Side-chain swaps in an antibody Fv modelled against a HigA antidote protein

The target was a bacterial addiction module antidote protein of the HigA family.

Target sequence: MSQKLTPARVPTPGKILSRELEARGWTQKDLAEIMGRPVQTINEIIRGSKQITPETAIELSQALGTSAEFWTNLEAKYWLL

Starting Fv, numbered sequentially along each chain: VH: QVQLVQSGAEVKKPGSSVKVSCKASGGSLRGDIISWVRQAPGQGLEWMGWILPGSGKTNYAQKFQGRVIITADESSNTAYMELNSLKSEDTAVYYCAKIRRGPVYDPDLKSPGGLDIWGQGTMVTVSS VL: DIVLTQTPLSLPVSLGDQASISCRSSQSLLDSDGNTYLHWYLQKPGQSPKLLIYKVSNRASGVPDRFSGSGSGTDFTLKISRVEAEDLGVYFCSQKLSTLRNTFGAGTKLELK

Backbone model:
Amino acid sequence: MSQKLTPARVPTPGKILSRELEARGWTQKDLAEIMGRPVQTINEIIRGSKQITPETAIELSQALGTSAEFWTNLEAKYWLL
Amino acid sequence: QVQLVQSGAEVKKPGSSVKVSCKASGGSLRGDIISWVRQAPGQGLEWMGWILPGSGKTNYAQKFQGRVIITADESSNTAYMELNSLKSEDTAVYYCAKIRRGPVYDPDLKSPGGLDIWGQGTMVTVSS
Amino acid sequence: DIVLTQTPLSLPVSLGDQASISCRSSQSLLDSDGNTYLHWYLQKPGQSPKLLIYKVSNRASGVPDRFSGSGSGTDFTLKISRVEAEDLGVYFCSQKLSTLRNTFGAGTKLELK
């Protein structure tokens, strides 16, 4: 597995998601229930071992009240550019 | 600071329905869970369910499944709880409540994770 | 479902007394994230409940330091070091371990002798 190079101060999409949960007082299990997804999927996104797909971005936007583009843009900025 | 203001007291007959409103001010309900809790006179607190207004996702206590409908209207920033087939034992004060949302970029102001914002309560009396 | 059992149900005190309220859970409230989701609320007469202590031992904003919470696993305690008139009311413990589905203890009424 090659090491991903990112700017030292750019948080991962998973770190941003974790911060959003803390701001709401939600656990990963709470978000999983809200989204109808397995908690392992949420954990993998937060750890950075699973990317946020467009389908997941829509579900996150509905749960968190953000735009879906917020998540897809974060994923693109972090992993592709 | 978010505040929750509920609709006024209601007197209902058995077999009817009631719909209690919970309007938020000082912040949007989008992306926040709104919980409904009731308290019969002289009794403890009983959780009824919650809604996530943006998605419309709900979760109901088993006791109320089939009788309670929780909805939200984002344009008016208001959540609603409707309880159908009312019985005398449904006489209670009905509260809406939520967890305060902390700022994302200030870890010293984290959300407590408990229900720390409550509406003033709505007395619903069911009598013949 | 998780059942919370509070004792005592009524606690008569004099002002200045120390008070202690117990909450016991039917199963551990420790989450896999390392937090224990046990909260305490105070409901004063004629008012909505107010969050007092969250996650076992953390005081909510504006709560005096005479209130303290402790415990782990299934056994939890709320203590008031010196009861004041404004502390009278009903205290509820609460948990939300599974998917924000709250449950509450039956309450403990703190009242003057």
């Amino acid at each position: 597995m090659s090491q991903k190079l990112t700017p030292a101060r750019v948080p991962t999409p998973g770190k941003i998601l974790s911060r959003e949960l803390e701001a709401r007082g939600w656990t990963q299990k709470d978000l999983a229930e809200i989204m109808g997804r397995p908690v392992q999927t949420i954990n993998e996104i937060i750890r950075g071992s699973k990317q946020i797909t467009p389908e997941t971005a829509i579900e996150l936007s509905q749960a968190l009240g953000t735009s879906a583009e917020f998540w897809t843009n974060l994923e693109a900025k972090y992993w592709l550019l | 600071q978010v505040q929750l203001v509920q609709s006024g007291a209601e007197v209902k007959k058995p077999g009817s329905s009631v719909k209690v409103s919970c309007k938020a001010s000082g912040g949007s309900l989008r992306g926040d869970i709104i919980s409904w809790v009731r308290q019969a006179p002289g009794q403890g607190l009983e959780w009824m369910g919650w809604i996530l207004p943006g998605s419309g996702k709900t979760n109901y206590a088993q006791k109320f499944q089939g009788r309670v409908i929780i909805t939200a209207d984002e344009s008016s920033n208001t959540a609603y709880m409707e309880l159908n087939s009312l019985k005398s034992e449904d006489t209670a004060v009905y509260y809406c409540a939520k967890i305060r949302r902390g700022p994302v970029y200030d870890p010293d102001l984290k959300s407590p994770g408990g229900l720390d914002i409550w509406g003033q309560g709505t007395m619903v009396t069911v009598s013949s | 479902d998780i059942v919370l059992t509070q004792t005592p149900l009524s606690l008569p005190v004099s002002l200045g007394d120390q008070a202690s309220i117990s909450c016991r859970s039917s199963q551990s409230l420790l989450d896999s994230d390392g937090n224990t989701y046990l909260h305490w609320y105070l409901q004063k007469p004629g008012q909505s409940p107010k969050l007092l202590i969250y996650k076992v031992s953390n005081r909510a904003s504006g709560v005096p330091d005479r209130f303290s919470g402790s415990g782990s696993g299934t056994d939890f305690t709320l203590k008031i070091s010196r009861v004041e008139a404004e502390d009278l009311g009903v205290y509820f413990c609460s948990q939300k371990l599974s998917t924000l589905r709250n449950t509450f203890g039956a309450g403990t009424k703190l009242e003057l002798k």

All structures and effects on binding described here were predicted by computation, not measured.

1. The first mutant combined heavy-chain K57N with light-chain D31Y and was strongly disfavored by the calculation relative to the starting Fv, which remained the template. Light-chain Asp31 had formed a salt bridge with target Lys29, whereas the tyrosine lay against target Thr27. Heavy-chain Asn57 replaced the lysine's packing on target Ile34 with a hydrogen bond to that residue's backbone. Leaving Lys29 without its acidic partner was a plausible cost, although either swap could have been responsible.

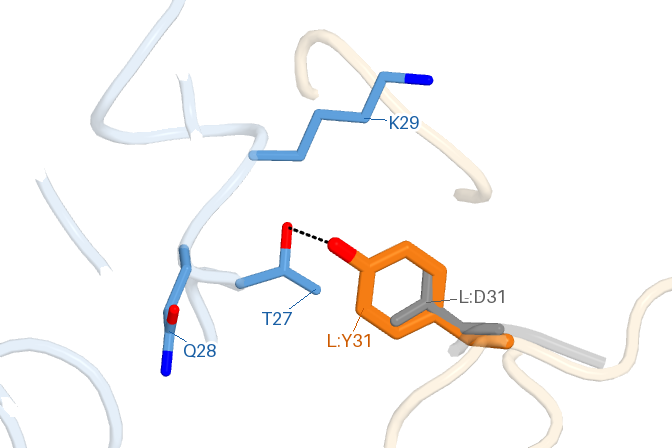
Light-chain D31Y, with the old side chain in gray, the new one in orange, and target Thr27, Gln28 and Lys29 in blue. Throughout, dashed lines are the polar contacts of just the one model drawn; the discussion ignores those that don't recur across predictions.

2. Heavy-chain Y105Q with light-chain K96L lowered predicted affinity, and neither swap was kept. Light-chain Lys96 had paired with target Asp30, a salt bridge that leucine could not form, and heavy-chain Ser55 also lost contact with target Gln62. Because heavy-chain position 105 had no consistent partner before or after, the missing charge pair was the likelier cause.

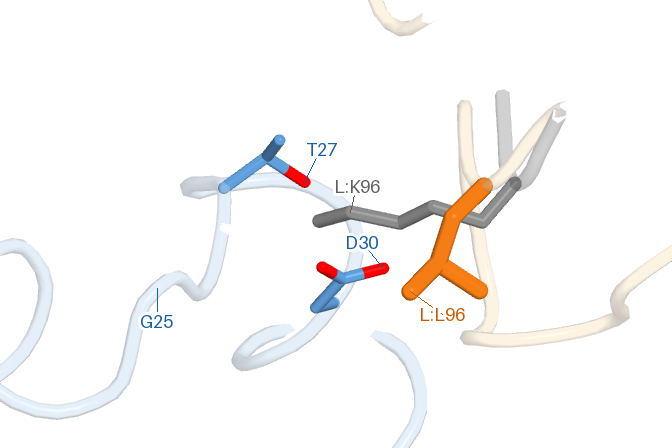
Light-chain K96L beside target Gly25, Thr27 and Asp30.

3. Heavy-chain K57V and G113Q together left predicted affinity about the same, so the template stood. Where glycine had only grazed target Gly25, heavy-chain Gln113 packed against it and hydrogen-bonded to the backbone of target Glu22. The short heavy-chain Val57 hardly reached target Ile34, and packing on target Arg24 passed from heavy-chain Ser111 to Ile99. Gains and losses may have cancelled, or each may have mattered little.

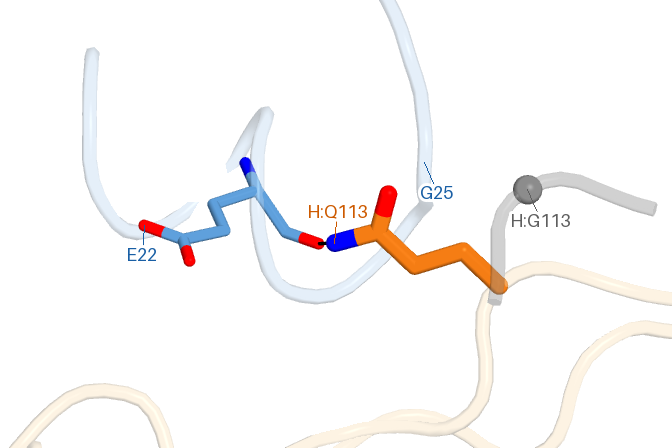
Heavy-chain G113Q with target Glu22 and Gly25.

4. The mutant carrying heavy-chain K57T and N59D had a much lower predicted affinity and was discarded. Heavy-chain Asp59 placed a negative charge near target Glu33, which the neutral asparagine had only brushed, and heavy-chain Thr57 lost hold of target Ile34. Packing also disappeared between heavy-chain Ser55 and target Gln62, heavy-chain Ser111 and target Arg24, and light-chain Thr99 and target Glu33. Repulsion between the carboxylates may have contributed to this wider loosening.

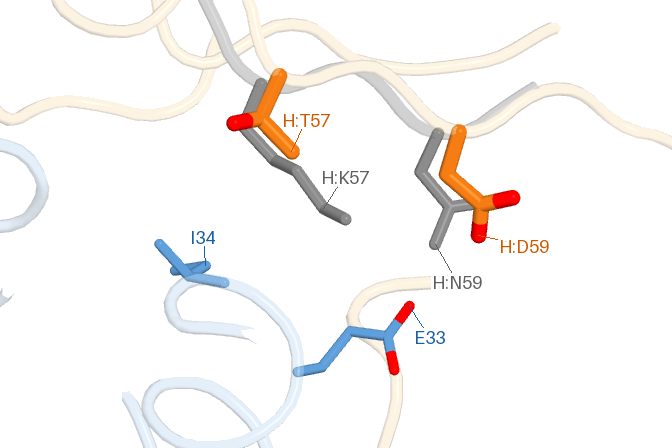
Heavy-chain K57T and N59D near target Glu33 and Ile34.

5. The calculation disfavored heavy-chain R30N and L52M combined with light-chain S32E, and the template was retained. Heavy-chain Met52 kept the leucine's contacts with target Trp26 and Ala63 and added Ile34, while light-chain Glu32 lay against target Lys29 without forming a salt bridge. However, heavy-chain Asn30 scarcely reached target Gly65, where the longer arginine had rested, and heavy-chain Ser55 and Arg101 lost their packing on target Gln62 and Ala63, respectively. These losses perhaps outweighed the added contact.

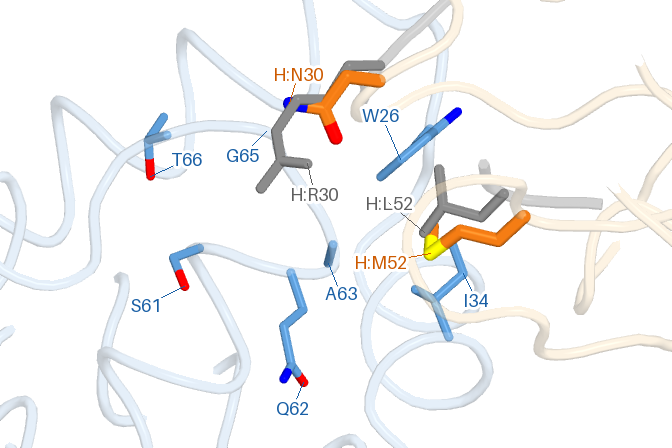
Heavy-chain L52M and R30N among target residues including Trp26, Ile34, Ala63 and Gly65.

6. With heavy-chain R100K, V104P and G113H, predicted affinity was higher, and this mutant became the template. Heavy-chain Pro104 preserved the valine's packing on target Arg19 and Glu20 and extended it along the helix to Ala23. Heavy-chain His113, replacing a glycine that made almost no contact, hydrogen-bonded to target Glu22 and to the backbone of target Gly25, against which it also packed. Heavy-chain Lys100, like the arginine, only skimmed target Ala23. Elsewhere, light-chain Ser32 gained a hydrogen bond to target Lys29, and heavy-chain Ser111 left target Arg24. Proline may have stiffened the binder loop while histidine satisfied exposed polar groups, but their contributions were not separated.

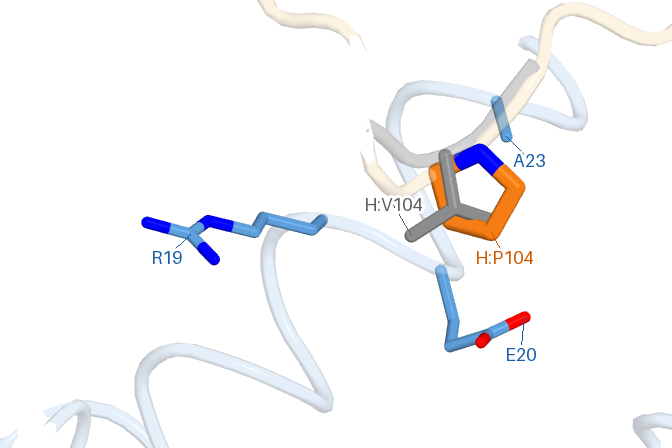
Heavy-chain V104P alongside target Arg19, Glu20 and Ala23.

7. Adding heavy-chain G102L and light-chain T99G was favored by the calculation, and both swaps entered the template. Heavy-chain Leu102 retained the glycine's backbone-to-backbone hydrogen bond with target Ala23 and also packed on that alanine, a natural partner for a nonpolar side chain. Light-chain Gly99 gave up the threonine's contact with target Glu33 but made a backbone hydrogen bond to target Asp30, as this position had in the starting Fv. Heavy-chain Trp50 also settled against target Ile34. The benefit could have come from hydrophobic burial, the restored bond or both.

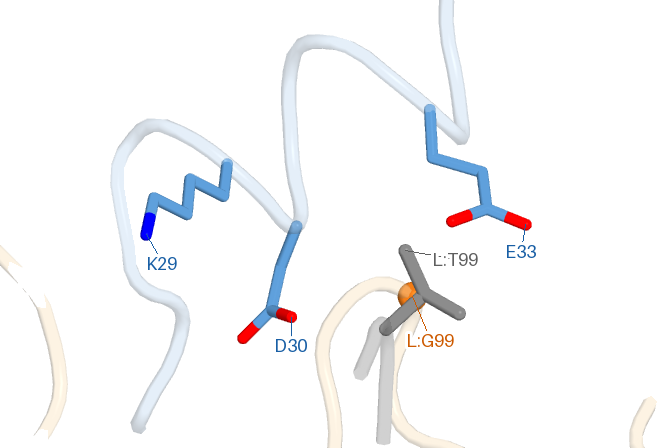
Light-chain T99G with target Lys29, Asp30 and Glu33.

8. Heavy-chain L102I with light-chain D31S and S32D made little difference to predicted affinity and was not carried forward. Heavy-chain Ile102 kept the backbone bond to target Ala23 but lost the packing. The salt bridge to target Lys29 moved from light-chain position 31 to the new Asp32, suggesting that either position could supply the acidic partner.

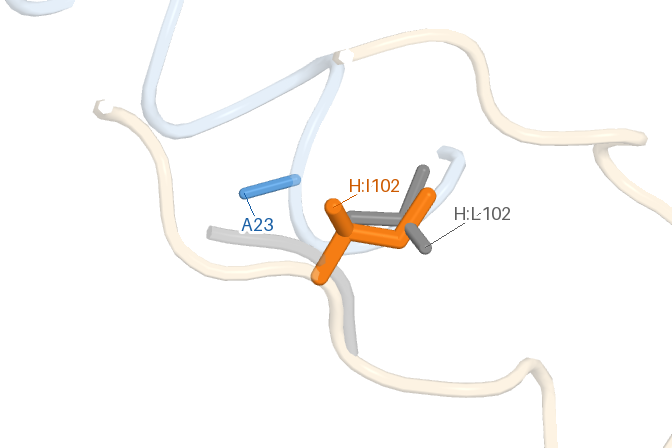
Heavy-chain L102I next to target Ala23.

9. The calculation was indifferent to heavy-chain Y105F paired with light-chain L100H, leaving the template in place. Light-chain His100 maintained the backbone hydrogen bond to target Asp30 without the leucine's packing on target Trp26 and Asp30. Possibly in compensation, light-chain Lys96 bonded to the backbone of target Gly25. Heavy-chain Leu52 replaced Trp50 against target Ile34, and heavy-chain Phe105 merely grazed target Arg19.

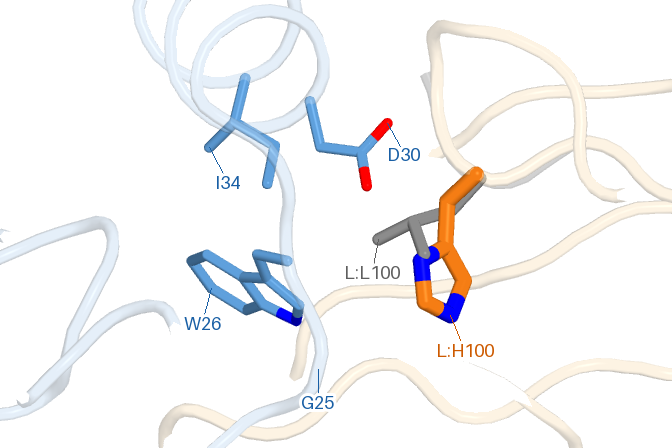
Light-chain L100H with target Gly25, Trp26, Asp30 and Ile34.

10. A mutant bearing heavy-chain I34V and light-chain S32D and L100H roughly matched the template in predicted affinity and was set aside. Heavy-chain residue 34 had no steady contact with the target in either form. Light-chain Asp32 exchanged the serine's hydrogen bond to target Lys29 for packing and a salt bridge, while light-chain His100 again kept its backbone bond and shed the leucine's packing.

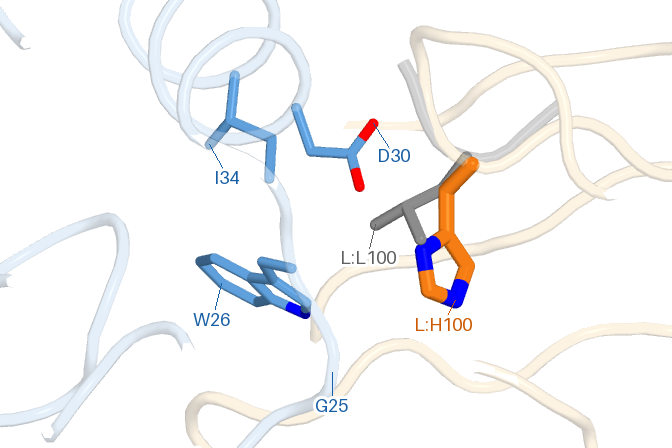
Target Gly25, Trp26, Asp30 and Ile34 around light-chain L100H.

11. Heavy-chain K57N and R101D sharply lowered predicted affinity and were rejected. Heavy-chain Arg101 had packed on target Arg24 despite their like charges, yet the shorter, oppositely charged aspartate found no stable partner. Heavy-chain Asn57 again traded packing on target Ile34 for a bond to its backbone. The Fv shifted on the target, separating heavy-chain Leu52 from target Trp26 and heavy-chain Ile99 from target Gly25, and breaking the backbone bond between heavy-chain Leu102 and target Ala23. The arginine's packing may have mattered more than its charge, but K57N, also present in the first mutant, could equally have caused the decline.

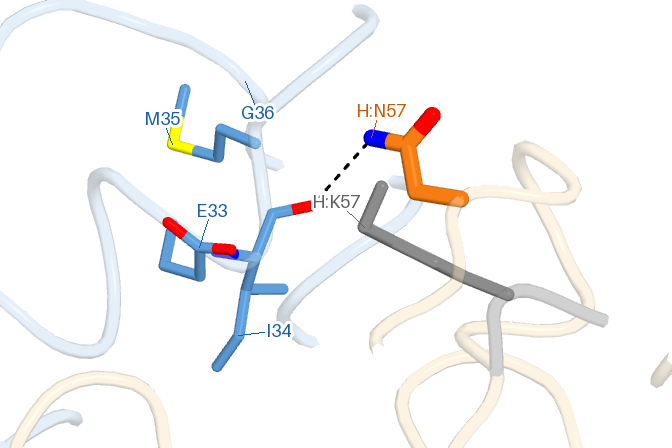
Heavy-chain K57N near target Glu33, Ile34, Met35 and Gly36.

12. After heavy-chain Y105F and K110Q and light-chain S32D, predicted affinity was essentially unchanged, and the template stayed. Heavy-chain Phe105 made only marginal contact with target Arg19, as did heavy-chain residue 110, whether lysine or glutamine, with target Glu22. Light-chain Asp32 formed its salt bridge with target Lys29, perhaps adding little because light-chain Asp31 already offered a countercharge.

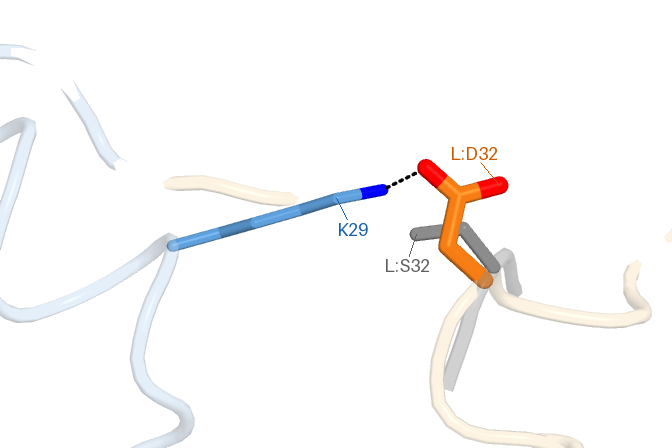
Light-chain S32D beside target Lys29.

13. Heavy-chain Y105F and K110Q with light-chain L100H were neither favored nor disfavored by the calculation, and were not kept. Both heavy-chain sites stayed peripheral, and light-chain His100 held only the backbone bond to target Asp30. Heavy-chain Trp50 and Lys57 withdrew from target Ile34 as heavy-chain Leu52 met it, which suggested that different neighbors could cover this hydrophobic residue.

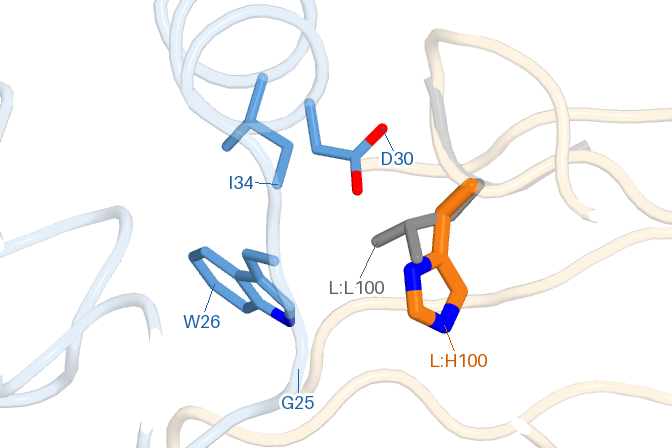
Light-chain L100H shown against target Gly25, Trp26, Asp30 and Ile34.

14. Light-chain S32D and L97G gave a similar predicted affinity and did not displace the template. Light-chain position 97 was barely in contact with target Asp30 as either leucine or glycine, so its side chain appeared dispensable. Replacing the hydrogen bond from light-chain Ser32 to target Lys29 with a salt bridge again brought no evident advantage.

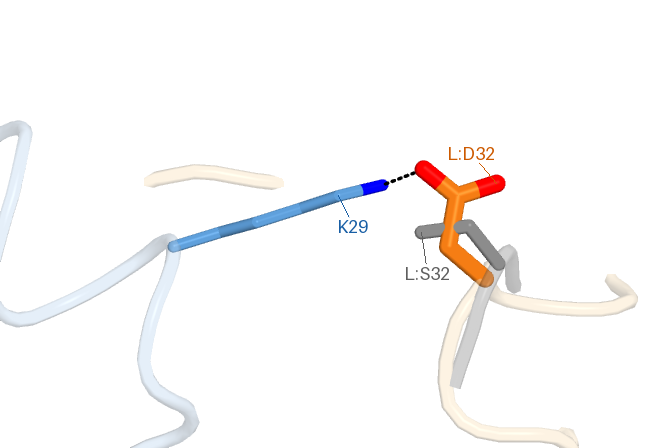
Target Lys29 and the light-chain S32D swap.

15. The pairing of light-chain S32D and L100H was neutral in the calculation and was not adopted. Light-chain His100 lost the leucine's packing but here supplemented its backbone bond with further hydrogen bonding to target Asp30. Light-chain Asp32 paired with target Lys29, and light-chain Lys96 reached the backbone of target Gly25. These polar contacts may only have repaid the lost packing and the cost of displacing water.

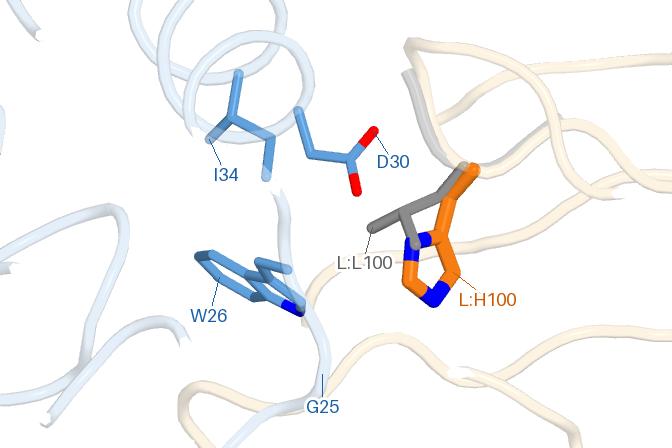
Light-chain L100H amid target Gly25, Trp26, Asp30 and Ile34.

16. Heavy-chain K110Q with light-chain L100H left predicted affinity close to that of the template, which was retained. Heavy-chain Gln110 stayed at the fringe of target Glu22, as the lysine had. Light-chain His100 once more preserved the backbone bond to target Asp30 while losing contact with target Trp26, and light-chain Lys96 again bonded to target Gly25, apparently an even exchange.

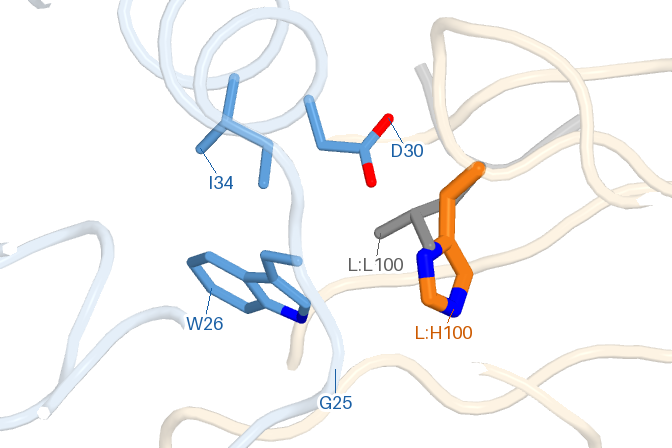
The light-chain L100H swap and target Gly25, Trp26, Asp30 and Ile34.

The best design overall was mutant 7, whose predicted affinity was far higher than that of the starting Fv and whose interface was modelled with confidence. It carried heavy-chain R100K, G102L, V104P and G113H and light-chain T99G.

Final sequence: VH: QVQLVQSGAEVKKPGSSVKVSCKASGGSLRGDIISWVRQAPGQGLEWMGWILPGSGKTNYAQKFQGRVIITADESSNTAYMELNSLKSEDTAVYYCAKIKRLPPYDPDLKSPHGLDIWGQGTMVTVSS VL: DIVLTQTPLSLPVSLGDQASISCRSSQSLLDSDGNTYLHWYLQKPGQSPKLLIYKVSNRASGVPDRFSGSGSGTDFTLKISRVEAEDLGVYFCSQKLSGLRNTFGAGTKLELK

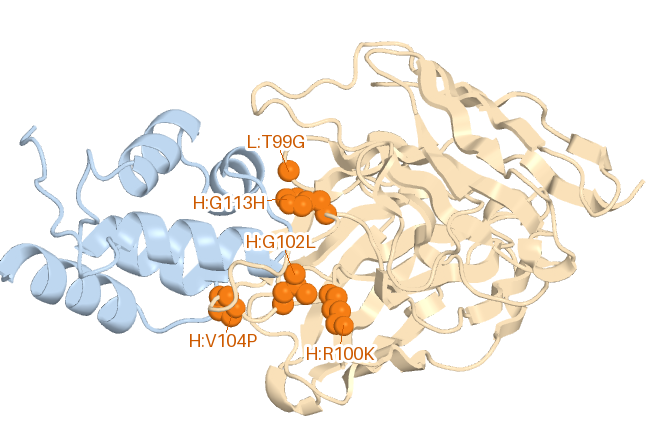
The final complex, with the target in pale blue, the binder in pale orange and side chains that differ from the start as orange spheres.

Taken together, the predictions favored a binder whose third heavy-chain loop closely covered the target from Arg19 to Trp26. This meant nonpolar residues at heavy-chain 102 and 104 against target Ala23, an intact backbone bond at 102, and a side chain able to pack and hydrogen-bond, such as histidine, at 113. Hydrophobic heavy-chain Ile33, Trp50 and Leu52 covered the patch formed by target Trp26, Ile34 and Ala63. On the light chain, the favored arrangement was an aspartate at 31 or 32 for target Lys29, with Lys96 and the backbone at 99 and 100 engaging target Asp30. An extra aspartate near Lys29, or histidine at light-chain 100, brought no predicted gain.

Since swaps always came in groups, the features to avoid remained inferences. The calculation disfavored mutants that left target Lys29 or Asp30 without a countercharge, put an acid at heavy-chain 59 beside target Glu33, replaced heavy-chain Arg30 or Arg101 with a shorter residue, or placed a small polar side chain at heavy-chain 57.